Student: The target is a YbgC/FadM family acyl-CoA thioesterase from Campylobacterales, with this sequence: MNIRVYYEDTDAGGIVYHTKYINFCERARSDIFFNNGMMPGIGEKSGFVVRKINADFLGSAKLGDLLTVKNTLLQLKRSSAILLQEIYREKEKLFGMEIVLVYMENGRVSRIPEKFRTLFSTTEE

The starting design is a 67-residue minibinder: RTAAQRLMDLMYRVQKKLRARDPDARLTMRLNVEDDPNGGIDFRLIVRHGDDVYVFYSLKQLEDFLQ

In silico complex, binder last:
């Protein structure tokens, strides 16, 4: 997934707000589903929630930069998945995040549906 | 606003304070966050700025640093 940095992403000095990296990563996760004609849940009361984040803010992006978000599946369990999400400017890593997602259904932890398990297993970026 | 949103705002303000103090020093941050079942946010933030290292475990510590 490629993202151009615009004025709305930056502070007055033209530097990207560091919270935007988390937002860019959320968009990249959603695109895994959308690019395969899926929604990130089944019905209105199911979907993934974030349980845990380990993030490294290694460098700053600026206005006009072209960023790449890479998604890597690290682990797939019954009800959880661990993704590595990395943001690059060309070959420079600016941000890395290990994120633990838990599948919830009707307010309870539930097994990740088979179609989502298949989708995650075929994500190699 | 949520505790996570408040944490993100405080992190931004710490970054700006340290960059203003020495804009040429490398600044990196490492954040570990986990949902707290008691309704709070459980986190550790390590900020490296040049040779200086700062560690924060609470929003209060971040707020105190920014005073």
């Amino acid at each position: 997934m490629n993202i151009r940095v615009y004025y709305e992403d930056t502070d007055a000095g033209g530097i990207v707000y560091h919270t935007k990296y988390i937002n860019f990563c959320e968009r990249a996760r959603s695109d895994i589903f959308f690019n395969n004609g899926m929604m990130p849940g089944i019905g209105e009361k199911s979907g993934f929630v974030v349980r845990k984040i380990n993030a490294d803010f290694l460098g700053s992006a600026k206005l006009g930069d072209l960023l790449t978000v890479k998604n890597t599946l690290l682990q797939l369990k019954r009800s959880s998945a661990i993704l590595l999400q990395e943001i690059y400017r060309e070959k420079e890593k600016l941000f890395g995040m290990e994120i633990v997602l838990v599948y919830m259904e009707n307010g309870r932890v539930s097994r990740i549906p088979e179609k989502f398990r298949t989708l995650f297993s075929t994500t190699e970026e | 606003r949520t505790a996570a949103q408040r944490l993100m705002d405080l992190m931004y303000r710490v970054q700006k304070k340290l960059r203003a103090r020495d804009p040429d020093a490398r600044l990196t941050m490492r954040l570990n966050v986990e949902d707290d079942p008691n309704g709070g946010i459980d986190f550790r933030l390590i900020v490296r700025h040049g040779d200086d290292v700062y560690v924060f475990y609470s929003l209060k510590q971040l707020e105190d640093f920014l005073q």

How does it sit on the target?

Tutor: Every structure and outcome here is computed, and none rests on a binding measurement. The binder's first strand pairs with a target strand, with backbone hydrogen bonds from binder M29, L31, V33 and D35 to target F57, A55, I53 and R51, respectively. On the binder's first helix, M8 lies against target T19 and I22, M11 against target F57, and Y12 against target D11 and Y17.

Student: What does the binder mutation T28→W do?

Tutor: Its predicted effect is negative. Threonine and tryptophan both rest against target L58 from the first strand, and binder D35 gains contact with target R51, so the contacts do not explain the loss. The start remains the incumbent, the best design so far.

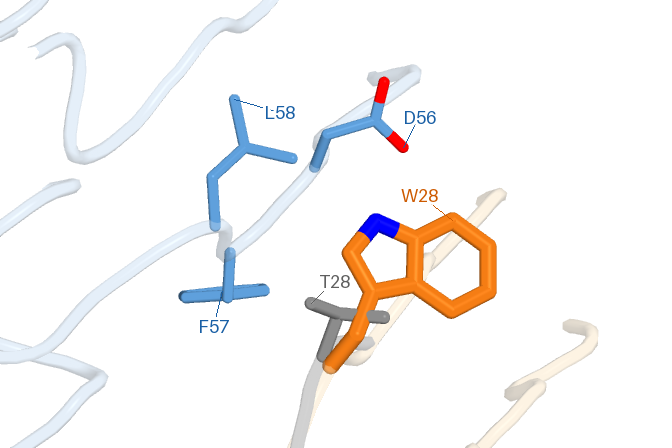
T28→W, with the old side chain gray, the new one orange, and target D56, F57 and L58 blue. These views use one predicted model apiece and draw its polar contacts as dashes; the text counts only contacts that most of the models share.

Student: And N32→L, along the same strand?

Tutor: It is predicted to be harmless, but no better, so it is not kept. Leucine trades a hydrogen bond to target N54 for packing against target K52 and N54, while binder V33 and D35 also add packing. The gains and the loss may cancel.

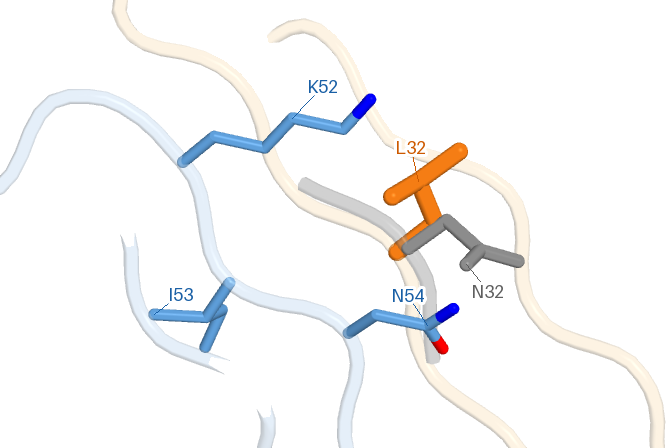
N32→L beside target K52, I53 and N54.

Student: What about R19→V, in the first helix?

Tutor: The predicted effect is neutral, and arginine stays. It only grazes target I15, so there seems little to lose when valine makes no lasting contact. A salt bridge appears between binder K16 and target D11, without a net benefit.

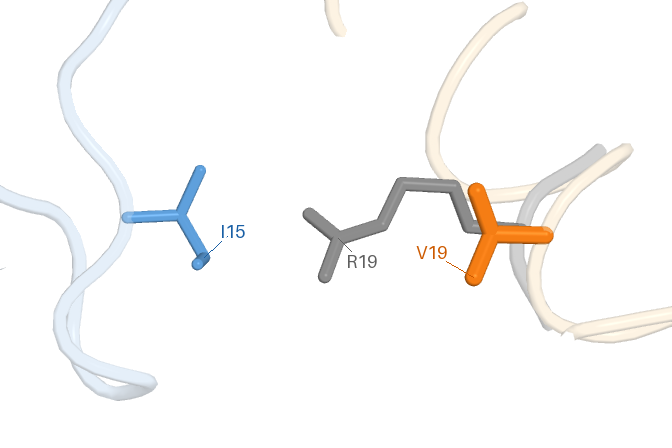
R19→V with target I15.

Student: How does Y12→D fare?

Tutor: The calculation favors it, and it joins the incumbent. Tyrosine hydrogen-bonds to target D11 and lies against target D11 and Y17. Aspartate leaves target D11, still touches target Y17, and hydrogen-bonds to both the backbone and side chain of target H18. A short polar group plausibly fits better where this target loop enters a helix.

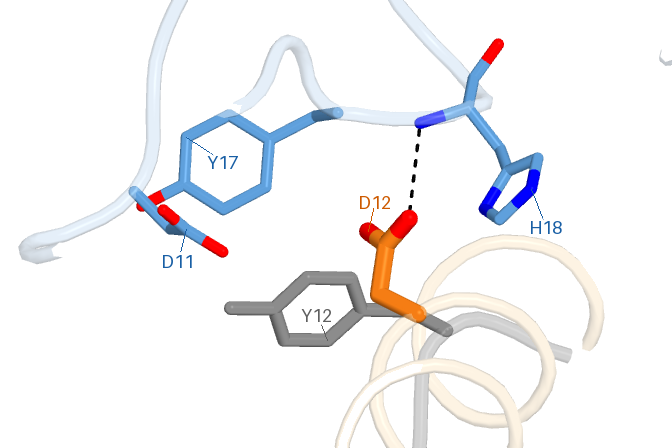
Y12→D with target D11, Y17 and H18.

Student: What happens next door with M11→F?

Tutor: It is predicted to be very harmful, so methionine stays. Both side chains reach from the helix to target H18 and F57, and the contacts alone give no reason. Perhaps flexible methionine fits a space that a rigid ring cannot.

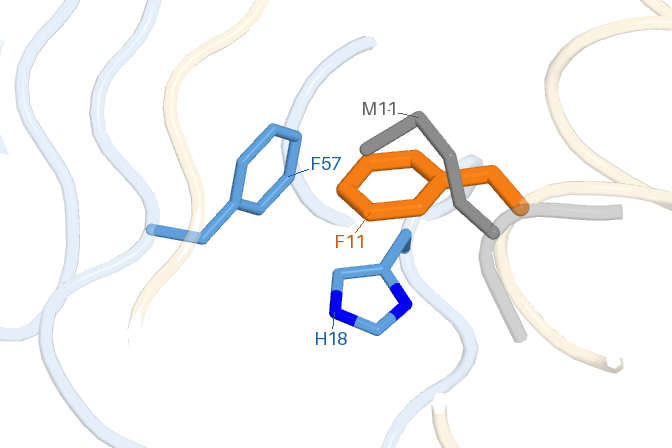
M11→F with target H18 and F57.

Student: Back on the strand, what about N32→D?

Tutor: The calculation has no preference, and the incumbent stands. Aspartate preserves the hydrogen bond to target N54. Elsewhere, binder R30 gains contact with target N54, and binder D12 loses its bond to the target H18 backbone, which suggests that bond is dispensable.

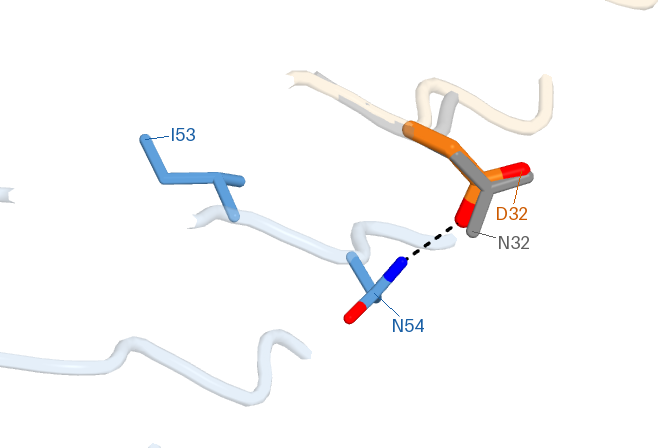
N32→D beside target I53 and N54.

Student: And D35→E?

Tutor: This is predicted to be harmless, with no gain to carry forward. The backbone hydrogen bond with target R51 survives, although packing against that residue goes. Lengthening the acid seems to offer nothing at this end of the strand.

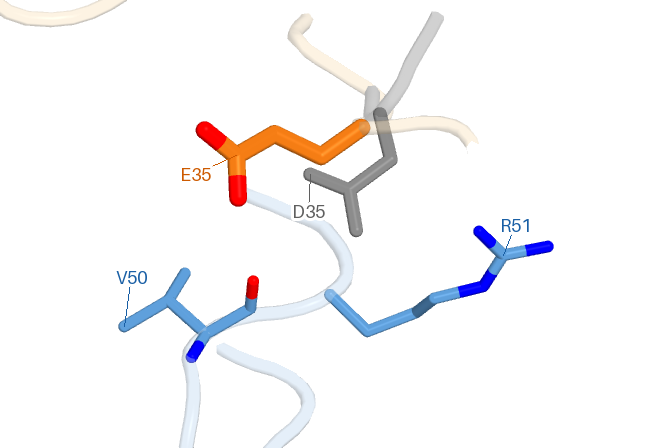
D35→E beside target V50 and R51.

Student: What does D35→I do?

Tutor: The predicted effect is positive, and the incumbent now carries Y12→D + D35→I. Isoleucine keeps the backbone bond with target R51 and shifts its packing to target V50, a natural partner for a hydrophobic side chain. Binder V33 also settles against target I53, and binder E34 forms a salt bridge with target K52, so the whole stretch may sit better.

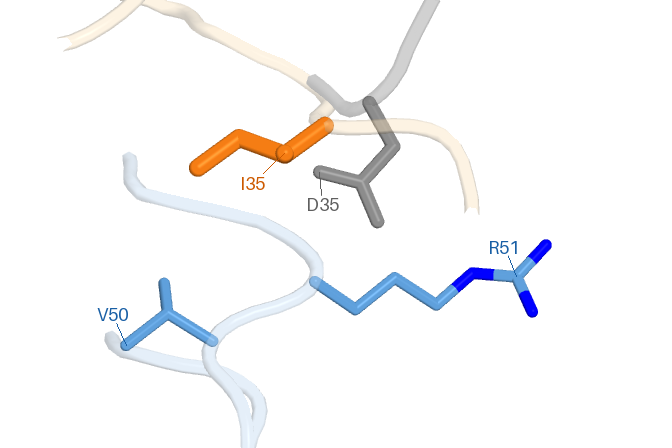
D35→I beside target V50 and R51.

Student: How does D12→N compare with that incumbent?

Tutor: Its predicted effect is neutral, so aspartate stays. In this design, either residue lies against target Y17 and T19 and hydrogen-bonds to the latter. That points to small size and hydrogen bonding, more than negative charge, as what this helix position needs.

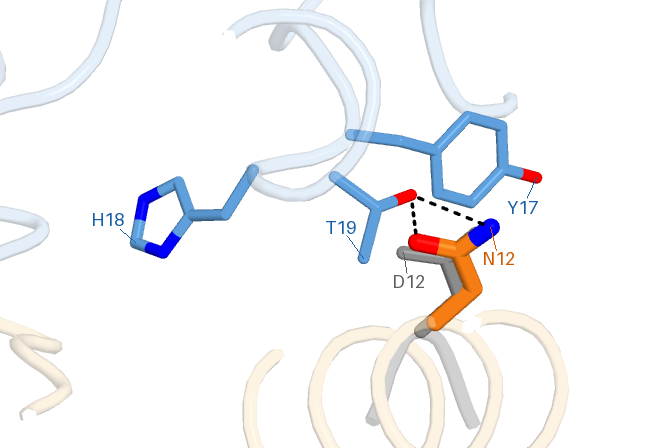
D12→N with target Y17, H18 and T19.

Student: What about E34→D, on the strand?

Tutor: It is predicted to be harmless, and is not adopted. The shorter acid still touches target K52 but loses the salt bridge to it. That bridge therefore seems to contribute little, as is common for charge pairs exposed to water.

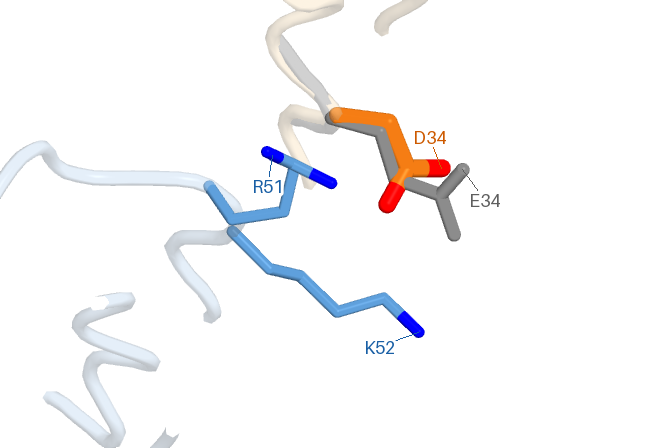
E34→D beside target R51 and K52.

Student: And R26→P, in the loop before the strand?

Tutor: The calculation neither favors nor disfavors it, so arginine remains. Its hydrogen bond to the backbone of target L58 disappears, and proline finds no stable contact in exchange. The interface apparently does not depend on that bond.

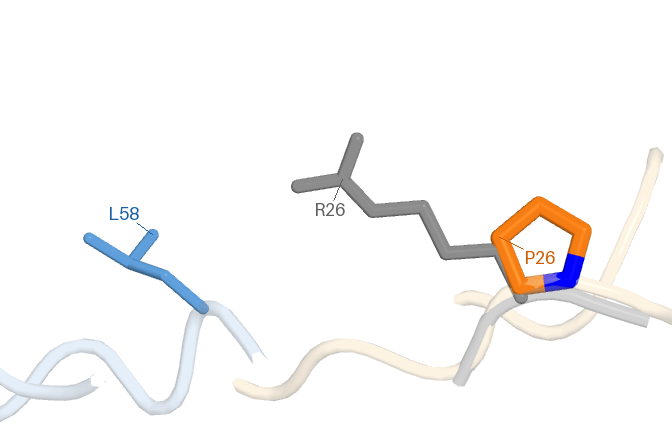
R26→P with target L58.

Student: What comes of I35→W?

Tutor: The predicted effect is neutral, and isoleucine is retained. Tryptophan keeps the backbone bond with target R51 and spreads across target V50, R51, K52 and I53. Hydrophobic contact with target V50, which both residues supply, may be enough, since the wider footprint earns nothing more.

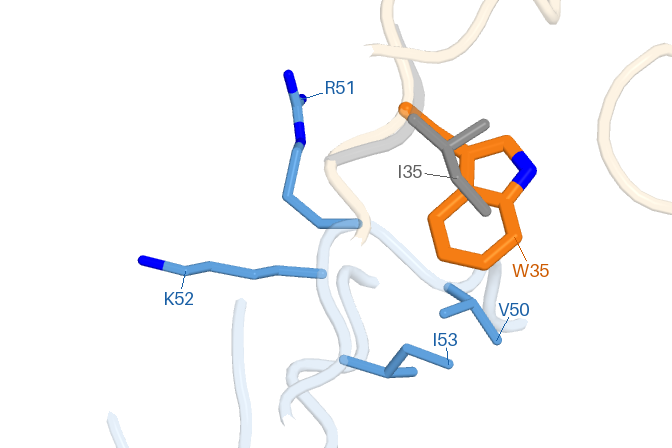
I35→W with target V50, R51, K52 and I53.

Student: How does R19→V fare on the present incumbent?

Tutor: Again it is predicted to be harmless, and again it is left out. Here arginine rests against target I15, and valine gives that up without replacing it. This packing seems to matter little.

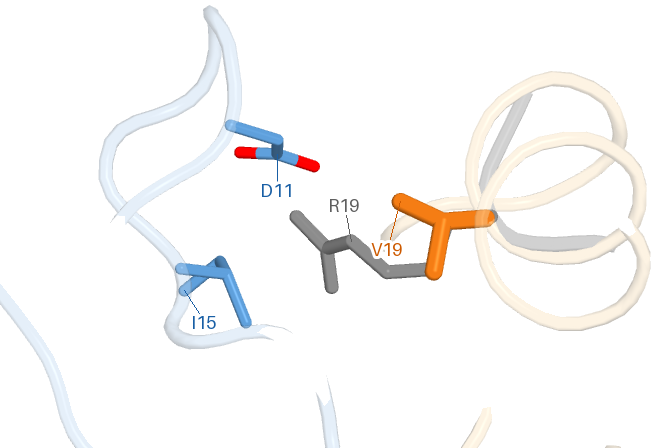
R19→V with target D11 and I15.

Student: What about R30→K, in the middle of the strand?

Tutor: The calculation rates the two about equally, leaving the incumbent unchanged. Lysine loses arginine's packing against target D56 but maintains the salt bridge. Either positive residue serves, though this trial cannot tell us whether the charge is required.

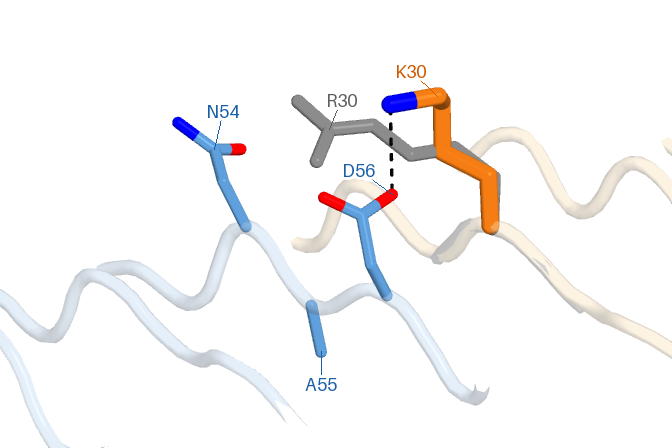
R30→K beside target N54, A55 and D56.

Student: And E34→Q?

Tutor: Its predicted effect is neutral, so glutamate stays. The uncharged amide gives up the salt bridge and packing with target K52, and only brushes target R51 and K52. This again suggests that the charge pair is optional.

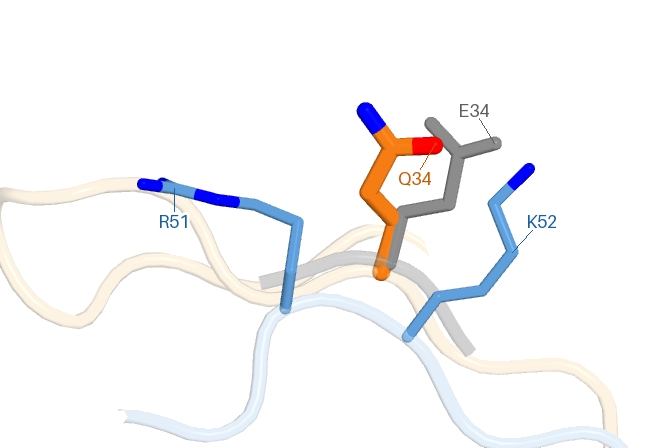
E34→Q beside target R51 and K52.

Student: What does K16→D do in the helix?

Tutor: It is predicted to be helpful and enters the incumbent. Lysine has no lasting target contact here, whereas aspartate touches and hydrogen-bonds to target Y17. Binder Q15 gains a hydrogen bond to target D11 and packing against target Y17, and binder R19 bonds to the backbone of target G13. There are costs: the new acid sits near the like charge of target D11, binder Q15 loses packing with target H18, and binder V33 loses it with target I53. The added polar network presumably outweighs them.

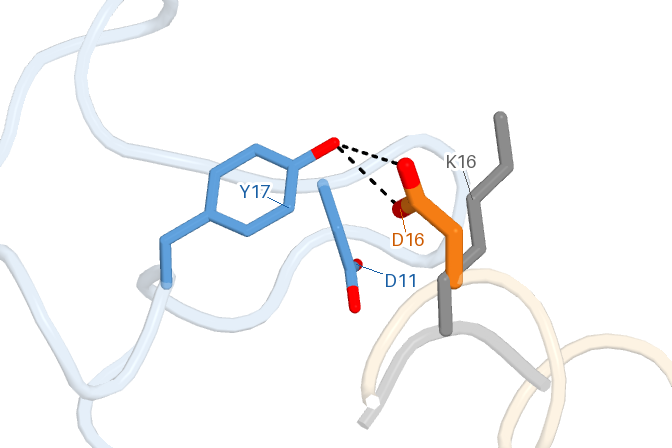
K16→D with target D11 and Y17.

Student: How about M8→I, earlier in that helix?

Tutor: The mutation is predicted to be harmless, without earning a place. Methionine spans T19 and I22 on the target helix, while the shorter, branched isoleucine meets only target T19. Reaching target I22 appears unnecessary.

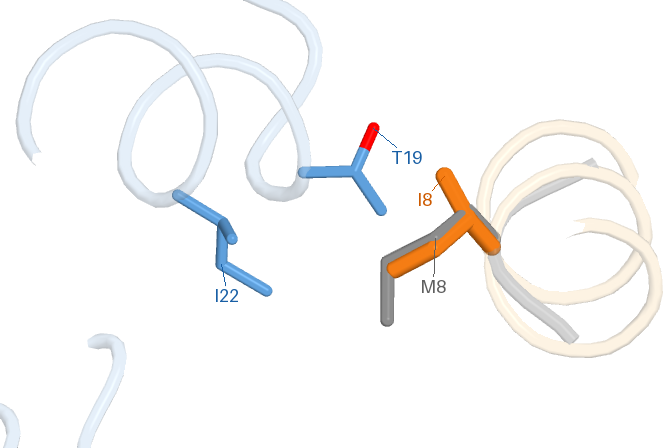
M8→I with target T19 and I22.

Student: What happens with E34→K?

Tutor: The calculation is indifferent, and glutamate remains. Lysine loses the salt bridge and packing with target K52, making only glancing contact with target R51 and K52. Its flexible chain may keep the reversed charge away from those positive neighbors.

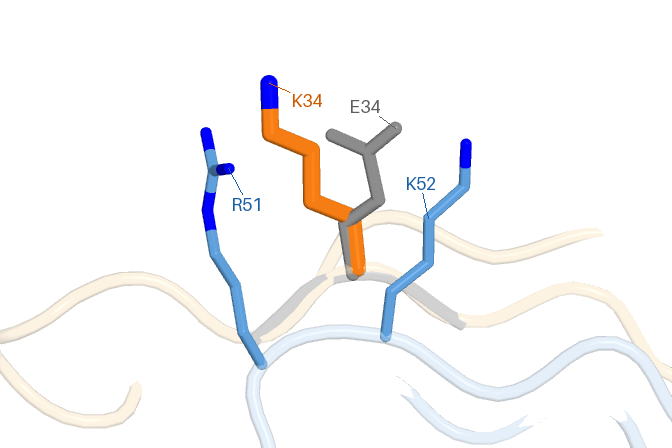
E34→K beside target R51 and K52.

Student: And M11→R?

Tutor: It is strongly disfavored by the calculation, and the incumbent stands. Methionine here lies against target T19 and F57. Arginine keeps target F57, loses target T19, and touches and hydrogen-bonds to target H18. Binder Q15 loses its hydrogen bonds to target D11 and the target H18 backbone, along with its packing against target Y17. New contacts from binder Q15, L31 and I35 do not compensate. Since phenylalanine also fares badly, the likely problem is fit in a snug site, perhaps compounded here by burying a charge.

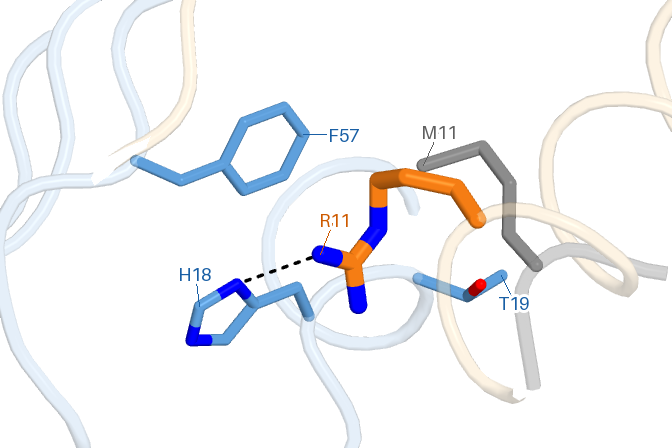
M11→R with target H18, T19 and F57.

Student: Which design comes out best overall?

Tutor: The one carrying Y12→D + K16→D + D35→I, which the calculation strongly favors over the start and whose interface is confidently predicted. Its sequence is: RTAAQRLMDLMDRVQDKLRARDPDARLTMRLNVEIDPNGGIDFRLIVRHGDDVYVFYSLKQLEDFLQ

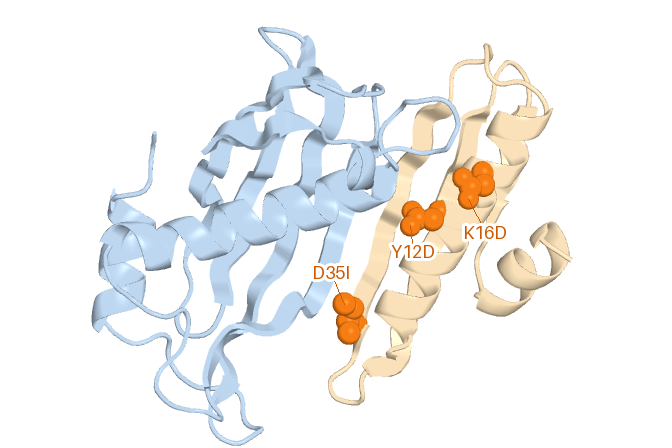
The final complex, with the target pale blue, the binder pale orange, and side chains that differ from the start as orange spheres.

Student: So what does this target want from a binder?

Tutor: The predictions favor a strand paired through its backbone with target R51 to F57, with a hydrophobic residue at binder position 35 against target V50. Isoleucine suffices there. On the binder helix, they favor methionine at 11 against target F57, a small hydrogen-bonding residue such as aspartate or asparagine at 12 beside target Y17 and T19, and aspartate at 16 bonding to target Y17, with binder Q15 and R19 engaging the same target loop.

Binder positions 8, 26, 30, 32 and 34 tolerate the substitutions tried, as does 19, though it is tested only without K16→D. Above all, the predictions argue against phenylalanine or arginine at binder position 11. They also disfavor tryptophan at 28, and rank tyrosine at 12, lysine at 16 and an acid at 35 below their replacements. Extra contacts alone are a poor guide to predicted binding.